Biochemist: Our target is the plasmid replication, integration and excision activator from Actinomycetes, perhaps only one domain of it. The binder is a 63-residue minibinder.
The target sequence is: MPSYAIDSKRQPMTATGIVEPVFEWEETPDGRRRPSETQARNEATGMPLWQVEVLYTQVVFGRRSTATAMVTVDAEEEPKPRDLSPIGFVALRAEVRVNKAGGITEYWNAESVLLPSSSSKPAGAGNPNDKAAA
The starting binder sequence is: SIKYVEEEFKKYGPVLAIKEFEENGVKYYLVVQEEQNLAYLVLENPASILPLENPEEVLKLIQ

This is the structural model for those sequences.
Amino acid sequence: MPSYAIDSKRQPMTATGIVEPVFEWEETPDGRRRPSETQARNEATGMPLWQVEVLYTQVVFGRRSTATAMVTVDAEEEPKPRDLSPIGFVALRAEVRVNKAGGITEYWNAESVLLPSSSSKPAGAGNPNDKAAA
Amino acid sequence: SIKYVEEEFKKYGPVLAIKEFEENGVKYYLVVQEEQNLAYLVLENPASILPLENPEEVLKLIQ
């Protein structure tokens, strides 16, 4: 499905303070699917997945509204944004899927969160998307 | 419609490129404005406009 890189500078977001772990899905014996008790991990980094709840405003043809999204990131420890505080993301993307109700659902993800406290990036020196290689 | 989307964006500057996509009867649009090469994803139901990074990549999807 199509996935688009979001211009984070033009899409400021506010963290609600809610962060939840992402669990692996399992199939019950009768064929239904449910979340397991095993937290999902990013295959490439091995780090646990979290969903970070955010709010943002948008203007669509003169109409202003508030939207909510869950942004999936991987991190060794649960991200802890302050309630109702600005939050940033590295490599923010949105995947758009048509839902059964005749609308569009966005699935948001990012490589990492950017919080006010300074912390080291994951061991990923030489990231091919890093402009420092110029 | 694509015409409506284009006319709305033209209120803020010329449109360099626009393309309508349709999946399962649901339409969405990619828009690139000429000035500063600003790119957008336009969704319907619910209505949304998302600013996109890398307008050159977006132009490739349109062209």
What does the site look like?

Structural biologist: It is a mixed surface. Target strands offer nonpolar V60, V96, V98 and I104 beside aromatic Y56 and W108 and charged E106. Loops add P2, I6, D7, R10 and F61. In the starting pose, the binder's helix 1 rests on F61, its middle strands cover V96, V98 and I104, and its L52 and E53 sit near the target's Y4, A5 and D7. Everything we say about binding here comes from computed structures, not from measurements.

Biochemist: Trial 1 combines L43H, in strand 3, with L52K, in a loop. How does the pair fare?

Structural biologist: It is much inferior to the parent by the score, so the starting design remains the parent. There, L43 touches the target's V96, I104 and E106, while L52 lies against Y4 and its backbone hydrogen-bonds to R10. The variant is not placed reliably, so its new contacts can't be read. Perhaps neither polar side chain replaces leucine's nonpolar packing.

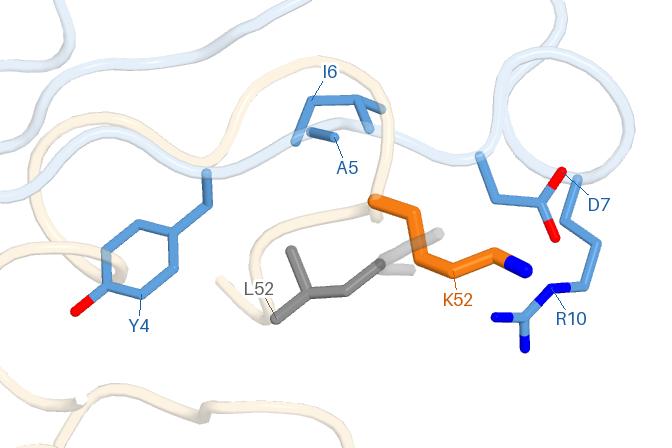
Close-up of L52K laid onto the earlier design's pose, with the old side chain in gray, the new one in orange and target residues Y4, A5, I6, D7 and R10 in blue. Throughout, dashed lines are the polar contacts of just the one model drawn; the discussion ignores those that don't recur across predictions.

Biochemist: Trial 2 pairs L43F with A47R, which is in the loop before strand 4. What happens?

Structural biologist: The pair is predicted to bind worse, and the parent stays. F43 keeps I104 and E106 but loses V96. A47 only grazes Q58 and V60; R47 makes firmer contact with V60 but comes near the target's R63. Repulsion between those two positive charges may contribute.

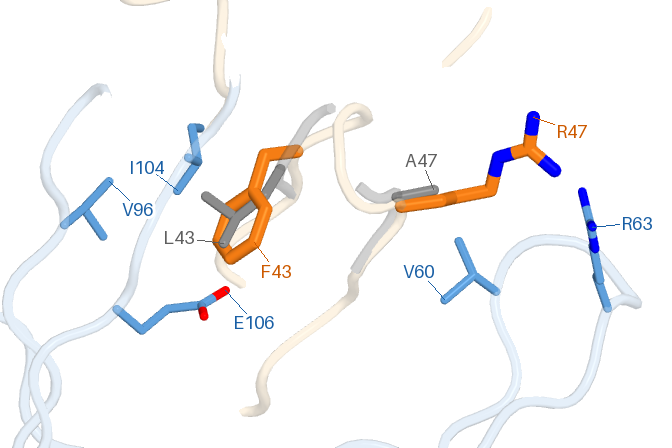
Close-up of L43F and A47R, with target residues V60, R63, V96, I104 and E106.

Biochemist: Trial 3 brings V26S, in strand 2, together with L38F, in the loop before strand 3. And the result?

Structural biologist: This one is predicted to be beneficial, so both substitutions enter the parent. V26 covers V98, G102 and I104; S26 keeps only I104, but its side chain hydrogen-bonds to the backbone of G103. Residue 38 stays against R10, where an aromatic ring may suit the arginine's positive charge. Elsewhere, Y28 and L41 gain V96 and L50 gains Y56, while L43 leaves V96 and N45 loses its contacts with G102 and G103. The two contributions can't be separated.

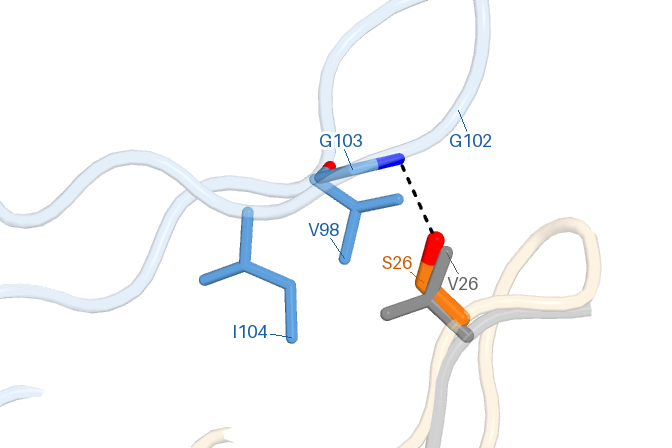
Close-up of V26S, with target residues V98, G102, G103 and I104.

Biochemist: Trial 4 joins F9M, on helix 1, to L52D. Where does that leave us?

Structural biologist: With the same parent, because the pair is predicted to be strongly deleterious. The parent's F9 rests on the target's F61, and L52 has its nonpolar contact with Y4 plus the backbone bond to R10. The model gives no dependable placement for the variant. A negative charge in place of leucine may be costly at 52, but F9M could share the blame.

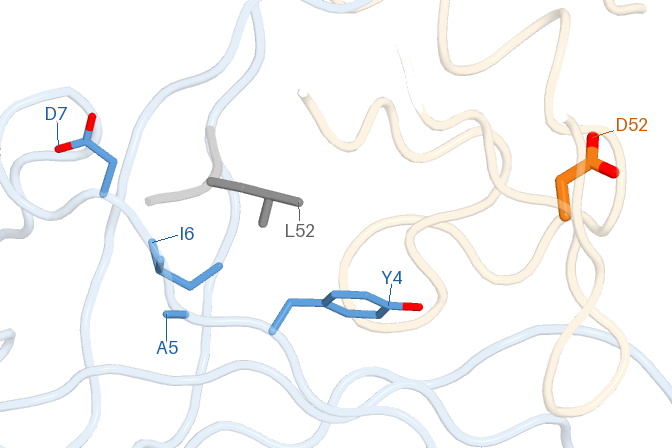
Close-up of L52D laid onto the earlier design's pose, with target residues Y4, A5, I6 and D7.

Biochemist: In trial 5, Y12N on helix 1 accompanies L52Y. What do the predictions say?

Structural biologist: Computed binding goes down sharply, and the parent is kept. Y12 merely grazes G62 in the parent, whereas L52 is well engaged with Y4 and R10. Once more the variant lacks a trustworthy pose. Tyrosine is much bulkier than leucine and may not fit at 52, though the trial can't isolate that effect.

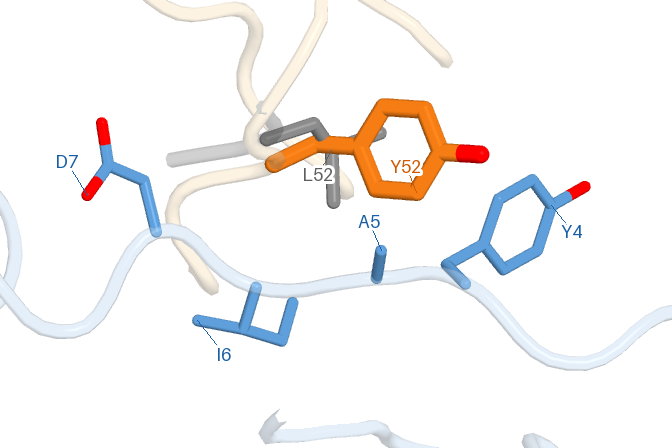
Close-up of L52Y, with target residues Y4, A5, I6 and D7.

Biochemist: Trial 6 puts S26K in strand 2 alongside E44L in the loop after strand 3. Does the pair change the ranking?

Structural biologist: Yes, it is superior by the score, and the parent now carries K26 and L44 as well as F38. K26 touches V98 and I104, and its side chain hydrogen-bonds to the backbone of G102. E44 has no lasting target contact, but L44 reaches F61, a plausible nonpolar match. Y12's side chain also bonds to the backbone of G62, and E23 and Y28 reach P2. In exchange, V5 leaves F61, E23 leaves V98 and Y40 loses its packing against R10. The gain belongs to the pair.

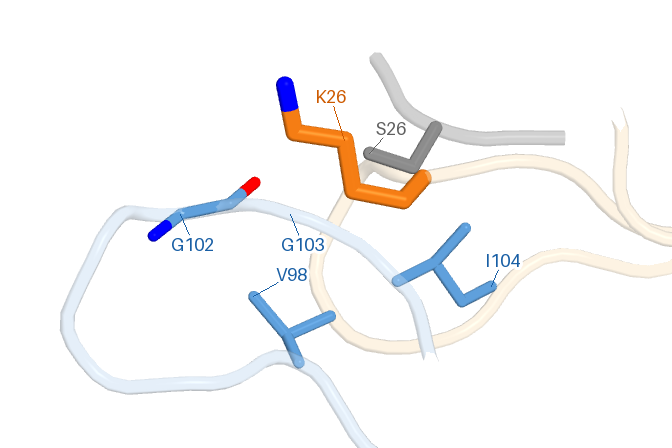
Close-up of S26K, with target residues V98, G102, G103 and I104.

Biochemist: Trial 7 tests A47P with L50F, in strand 4. What is the outcome?

Structural biologist: The pair is predicted to be harmful, so neither substitution is kept. P47 holds V60 and adds F61. F50 retains Y56, E106 and W108 but gives up I6. Nearby, S48 loses its hydrogen bond to E106, which may leave that charged residue less well satisfied.

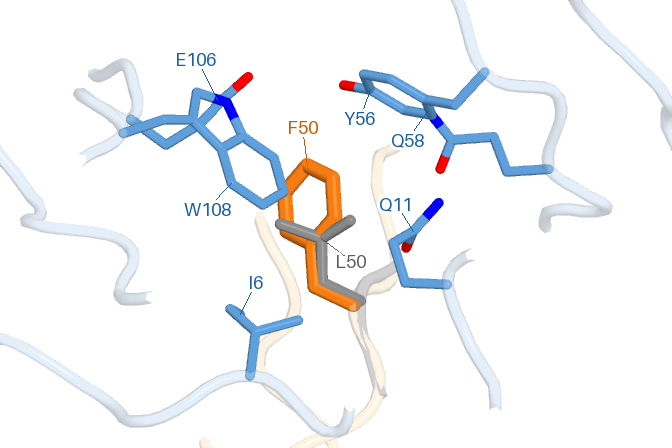
Close-up of L50F, with target residues I6, Q11, Y56, Q58, E106 and W108.

Biochemist: Trial 8 couples L43F with S48V, in strand 4. How does it compare?

Structural biologist: It is far inferior by the score, and the parent holds. F43 shifts to M1, V96 and I104, leaving T105 and E106. V48 only skims Q58, V60 and E106; its side chain can't replace serine's hydrogen bond to E106, a likely cost. E23 gains M1 and V98, and N24's side chain bonds to the backbone of V98, but Y12 loses G62, and E23 and Y28 lose P2.

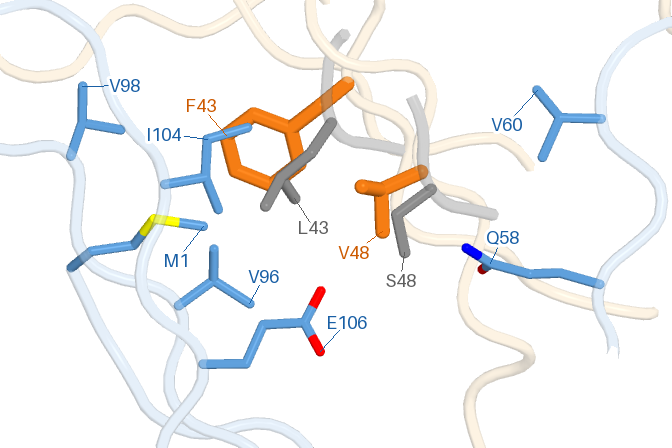
Close-up of L43F and S48V, with target residues M1, Q58, V60, V96, V98, I104 and E106.

Biochemist: Trial 9 takes E23A, in strand 1, with A47L. What follows?

Structural biologist: A large predicted loss of binding, with no change to the parent. E23 touches P2, while A23 makes only marginal contact with V96, V98 and I104, perhaps because alanine is so short. L47 keeps V60 and adds F61, but L44 gives up F61. The binder's E53 also lies near the target's D7, which has the same charge.

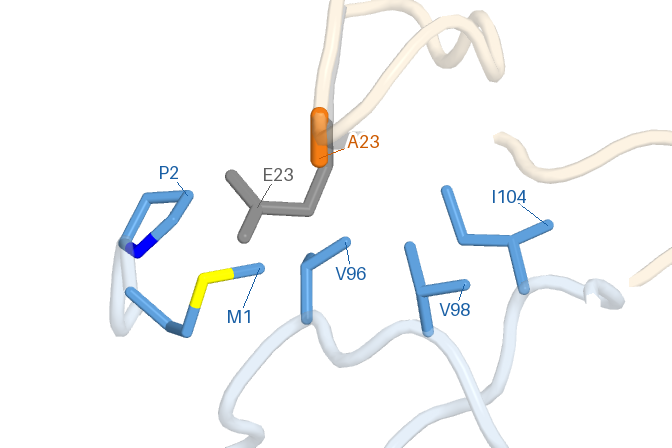
Close-up of E23A, with target residues M1, P2, V96, V98 and I104.

Biochemist: Trial 10 merges E8M, on helix 1, with L41V, in strand 3. Is the pair tolerated?

Structural biologist: No, it is predicted to be severely harmful, and the parent survives. M8 still touches F61, as E8 does. L41 covers the target's Y4 and V96, but the shorter V41 makes no lasting contact, a possible reason for the loss. The binder's own Y4 also leaves F61. Y12 swaps its bond to G62 for packing on F61, while E23 and Y28 gain V98 and E23 drops P2.

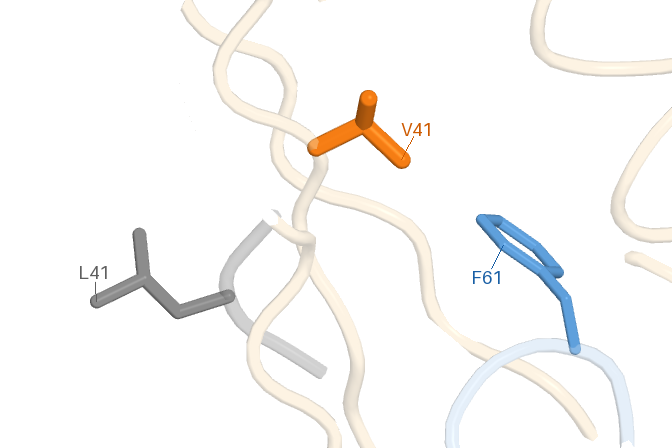
Close-up of L41V, with the old binder laid onto the new pose and target residue F61.

Biochemist: Trial 11 sets K27P, in strand 2, beside I49V, in strand 4. What does the model make of them?

Structural biologist: They are predicted to be neutral together, so the parent is retained. Residue 27 hardly meets I104 in either form. V49 keeps V60 but loses F61, while its backbone hydrogen-bonds to Q58. Valine's similar nonpolar character may explain the tolerance.

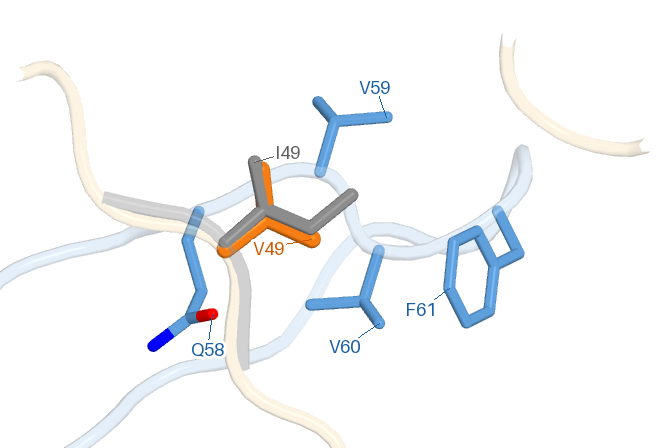
Close-up of I49V, with target residues Q58, V59, V60 and F61.

Biochemist: Trial 12 links K26L to I49W. Which way does it go?

Structural biologist: Computed binding goes down, and K26 and I49 stay in the parent. L26 covers V98, G103 and I104, but cannot make lysine's side-chain hydrogen bond to the backbone of G102, a plausible penalty. W49 keeps V60 and F61 and gains a backbone bond to Q58. A47 reaches F61, whereas F9 leaves it and L43 leaves T105. The fault could lie with either substitution.

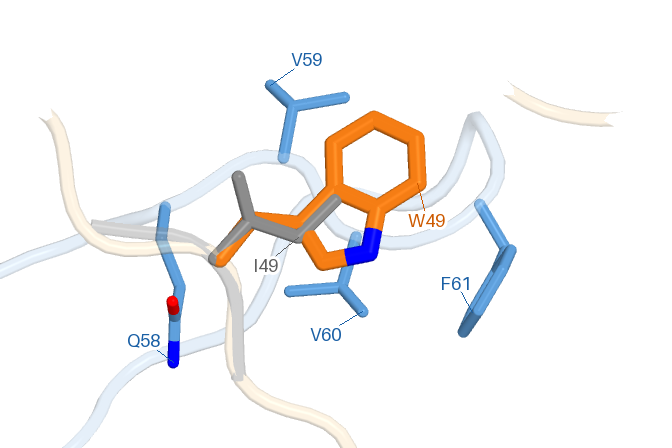
Close-up of I49W, with target residues Q58, V59, V60 and F61.

Biochemist: Trial 13 places A47P with I49V. What is the verdict?

Structural biologist: The pair looks harmless by prediction but offers no gain, so the parent is unchanged. P47 keeps A47's contact with V60. V49 holds V60, loses F61 and bonds through its backbone to Q58. L50 gains Q11 as Y12 loses G62. Both replacements remain nonpolar, which may be why little changes.

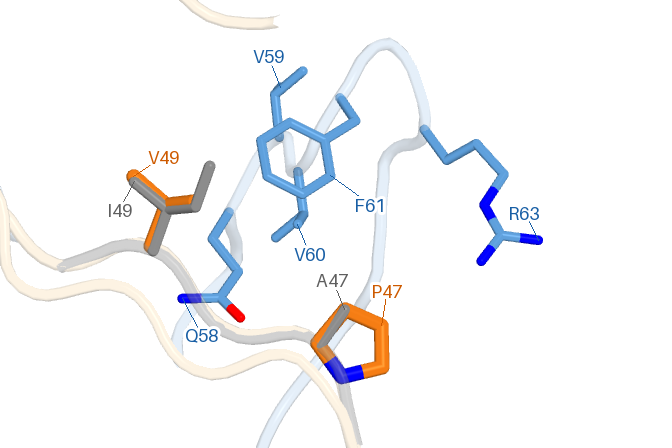
Close-up of I49V and A47P, with target residues Q58, V59, V60, F61 and R63.

Biochemist: Trial 14 unites the binder's Y4F, on helix 1, with N24D, in a loop. Do they matter?

Structural biologist: Barely: the score is level with the parent's, and the parent is kept. F4 still lies on F61, and D24 still touches V98. That contact with F61 may rely on the aromatic ring more than on tyrosine's hydroxyl. F9 loses F61 and Y12 loses G62, without a visible overall penalty.

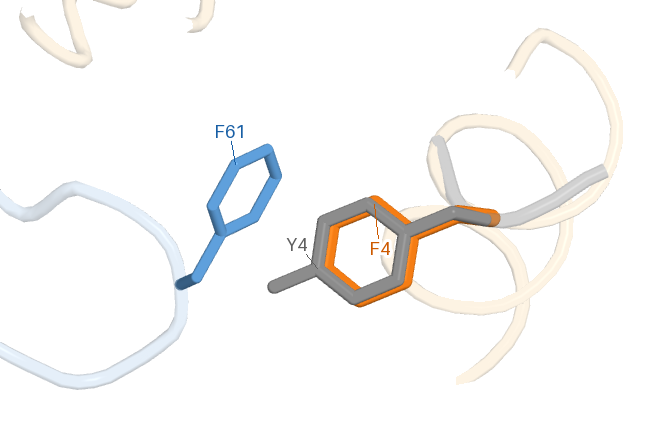
Close-up of the binder's Y4F, with target residue F61.

Biochemist: Trial 15 matches S48K with L50F, both in strand 4. How do they do?

Structural biologist: Predicted binding is essentially unchanged, and the parent stands. K48 touches Q58 and forms a salt bridge with E106, where opposite charges suit each other. F50 keeps Y56, E106 and W108 but misses I6. L43 trades E106 for V96, and A47 gains F61; L44 loses F61 and Y12 loses G62.

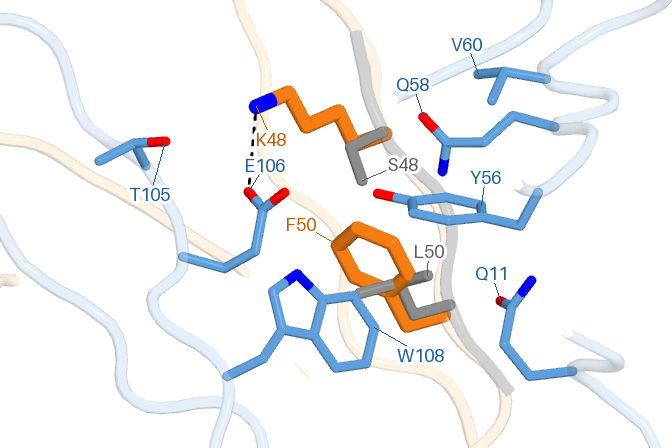
Close-up of L50F and S48K, with target residues Q11, Y56, Q58, V60, T105, E106 and W108.

Biochemist: Trial 16 has F38L and A39M, at the start of strand 3. What comes of it?

Structural biologist: A far inferior score, so F38 and A39 remain. In the parent, F38 lies against R10 and A39 just brushes it. The variant has no reliable pose to explain the drop. Since the starting design had L38, the added bulk of M39 is one suspect, but the pair doesn't settle it.

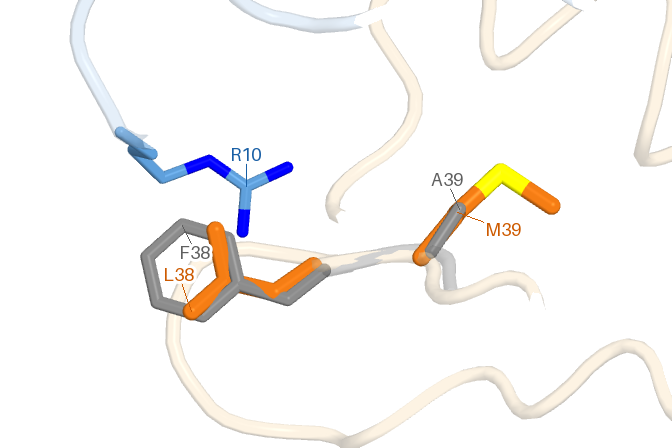
Close-up of F38L and A39M, with target residue R10.

Biochemist: Trial 17 unites L43S with L52F. How is it ranked?

Structural biologist: It is predicted to bind much worse, and the parent persists. The parent's L43 meets I104, T105 and E106, and L52 meets Y4 and R10. The model can't place the variant with confidence. S43 would offer little nonpolar surface, a possible reason, but L52F may matter as much.

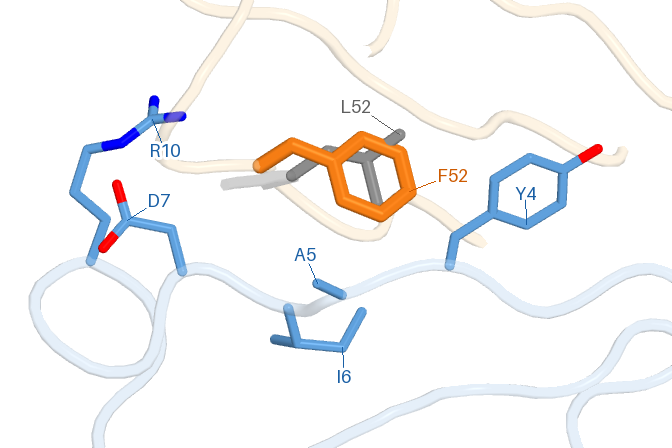
Close-up of L52F laid onto the earlier design's pose, with target residues Y4, A5, I6, D7 and R10.

Biochemist: Trial 18 mixes F9Q with I49F. What is predicted?

Structural biologist: A deleterious effect, leaving the parent in place. Q9 loses F9's contact with F61, perhaps because a polar side chain is a poorer partner for that ring. F49 keeps V60 and F61 and adds a backbone bond to Q58. Y40 gains packing on R10, but Y12 loses G62.

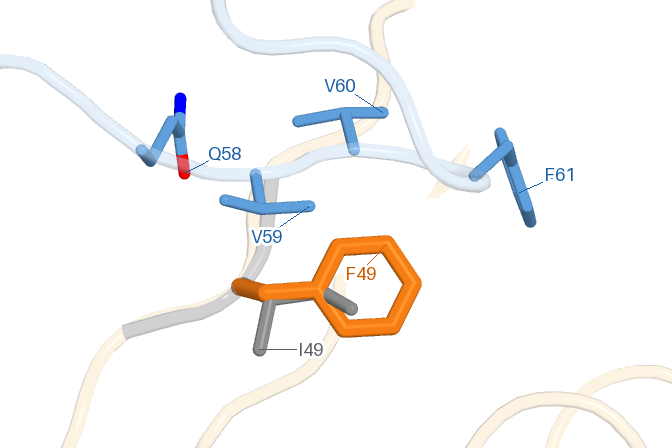
Close-up of I49F, with target residues Q58, V59, V60 and F61.

Biochemist: Trial 19 joins E23Q to Y40F, in strand 3. Does the parent hold?

Structural biologist: It does; the variant is inferior by the score. Q23 still touches P2, but F40 only grazes R10. Without a hydroxyl, it can't form tyrosine's hydrogen bond there, a likely cost. K26 gains G102, while F9 loses F61 and Y12 loses G62. E53 also lies near like-charged D7.

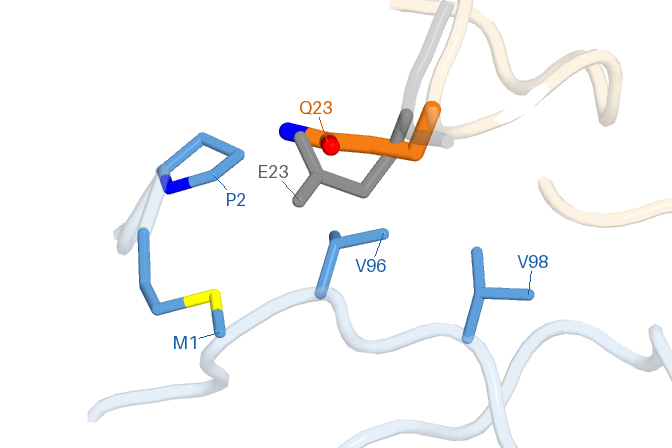
Close-up of E23Q, with target residues M1, P2, V96 and V98.

Biochemist: So which design comes out on top?

Structural biologist: The parent from trial 6. It differs from the start by V26K, L38F and E44L, and is predicted to bind much better, with a confident interface.
The final binder sequence is: SIKYVEEEFKKYGPVLAIKEFEENGKKYYLVVQEEQNFAYLVLLNPASILPLENPEEVLKLIQ

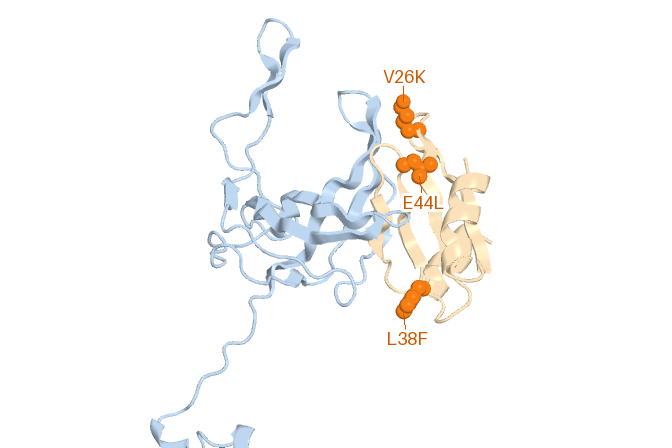
The whole final complex, with the target in pale blue, the binder in pale orange and the side chains that differ from the start as orange spheres.

Biochemist: What, then, does this target want from a binder?

Structural biologist: The predictions favor leucine at 52, against the target's Y4: lysine, aspartate, tyrosine and phenylalanine all appear in much worse pairs. They also favor leucine at 43, by I104 and E106, and at 41, by Y4 and V96. Every replacement tried at those positions sits in a losing pair, though partners always changed too.

Around F61, nonpolar or aromatic side chains look suitable, notably F9 and L44. Near R10, F38 and the hydroxyl of Y40 seem useful. K26 combines contact with V98 and I104 with a bond to G102's backbone. Facing E106, residue 48 should be able to hydrogen-bond or carry a positive charge; serine and lysine both serve, while valine appears in a much worse pair.

Some positions are more forgiving. Valine is tolerated at 49, and proline at 47 or phenylalanine at 50 depends on the accompanying change. What to avoid is polar replacement of the buried-looking leucines, a positive charge near R63, and shortening E23 to alanine. Because substitutions came in pairs, these are leads to test singly, not settled rules.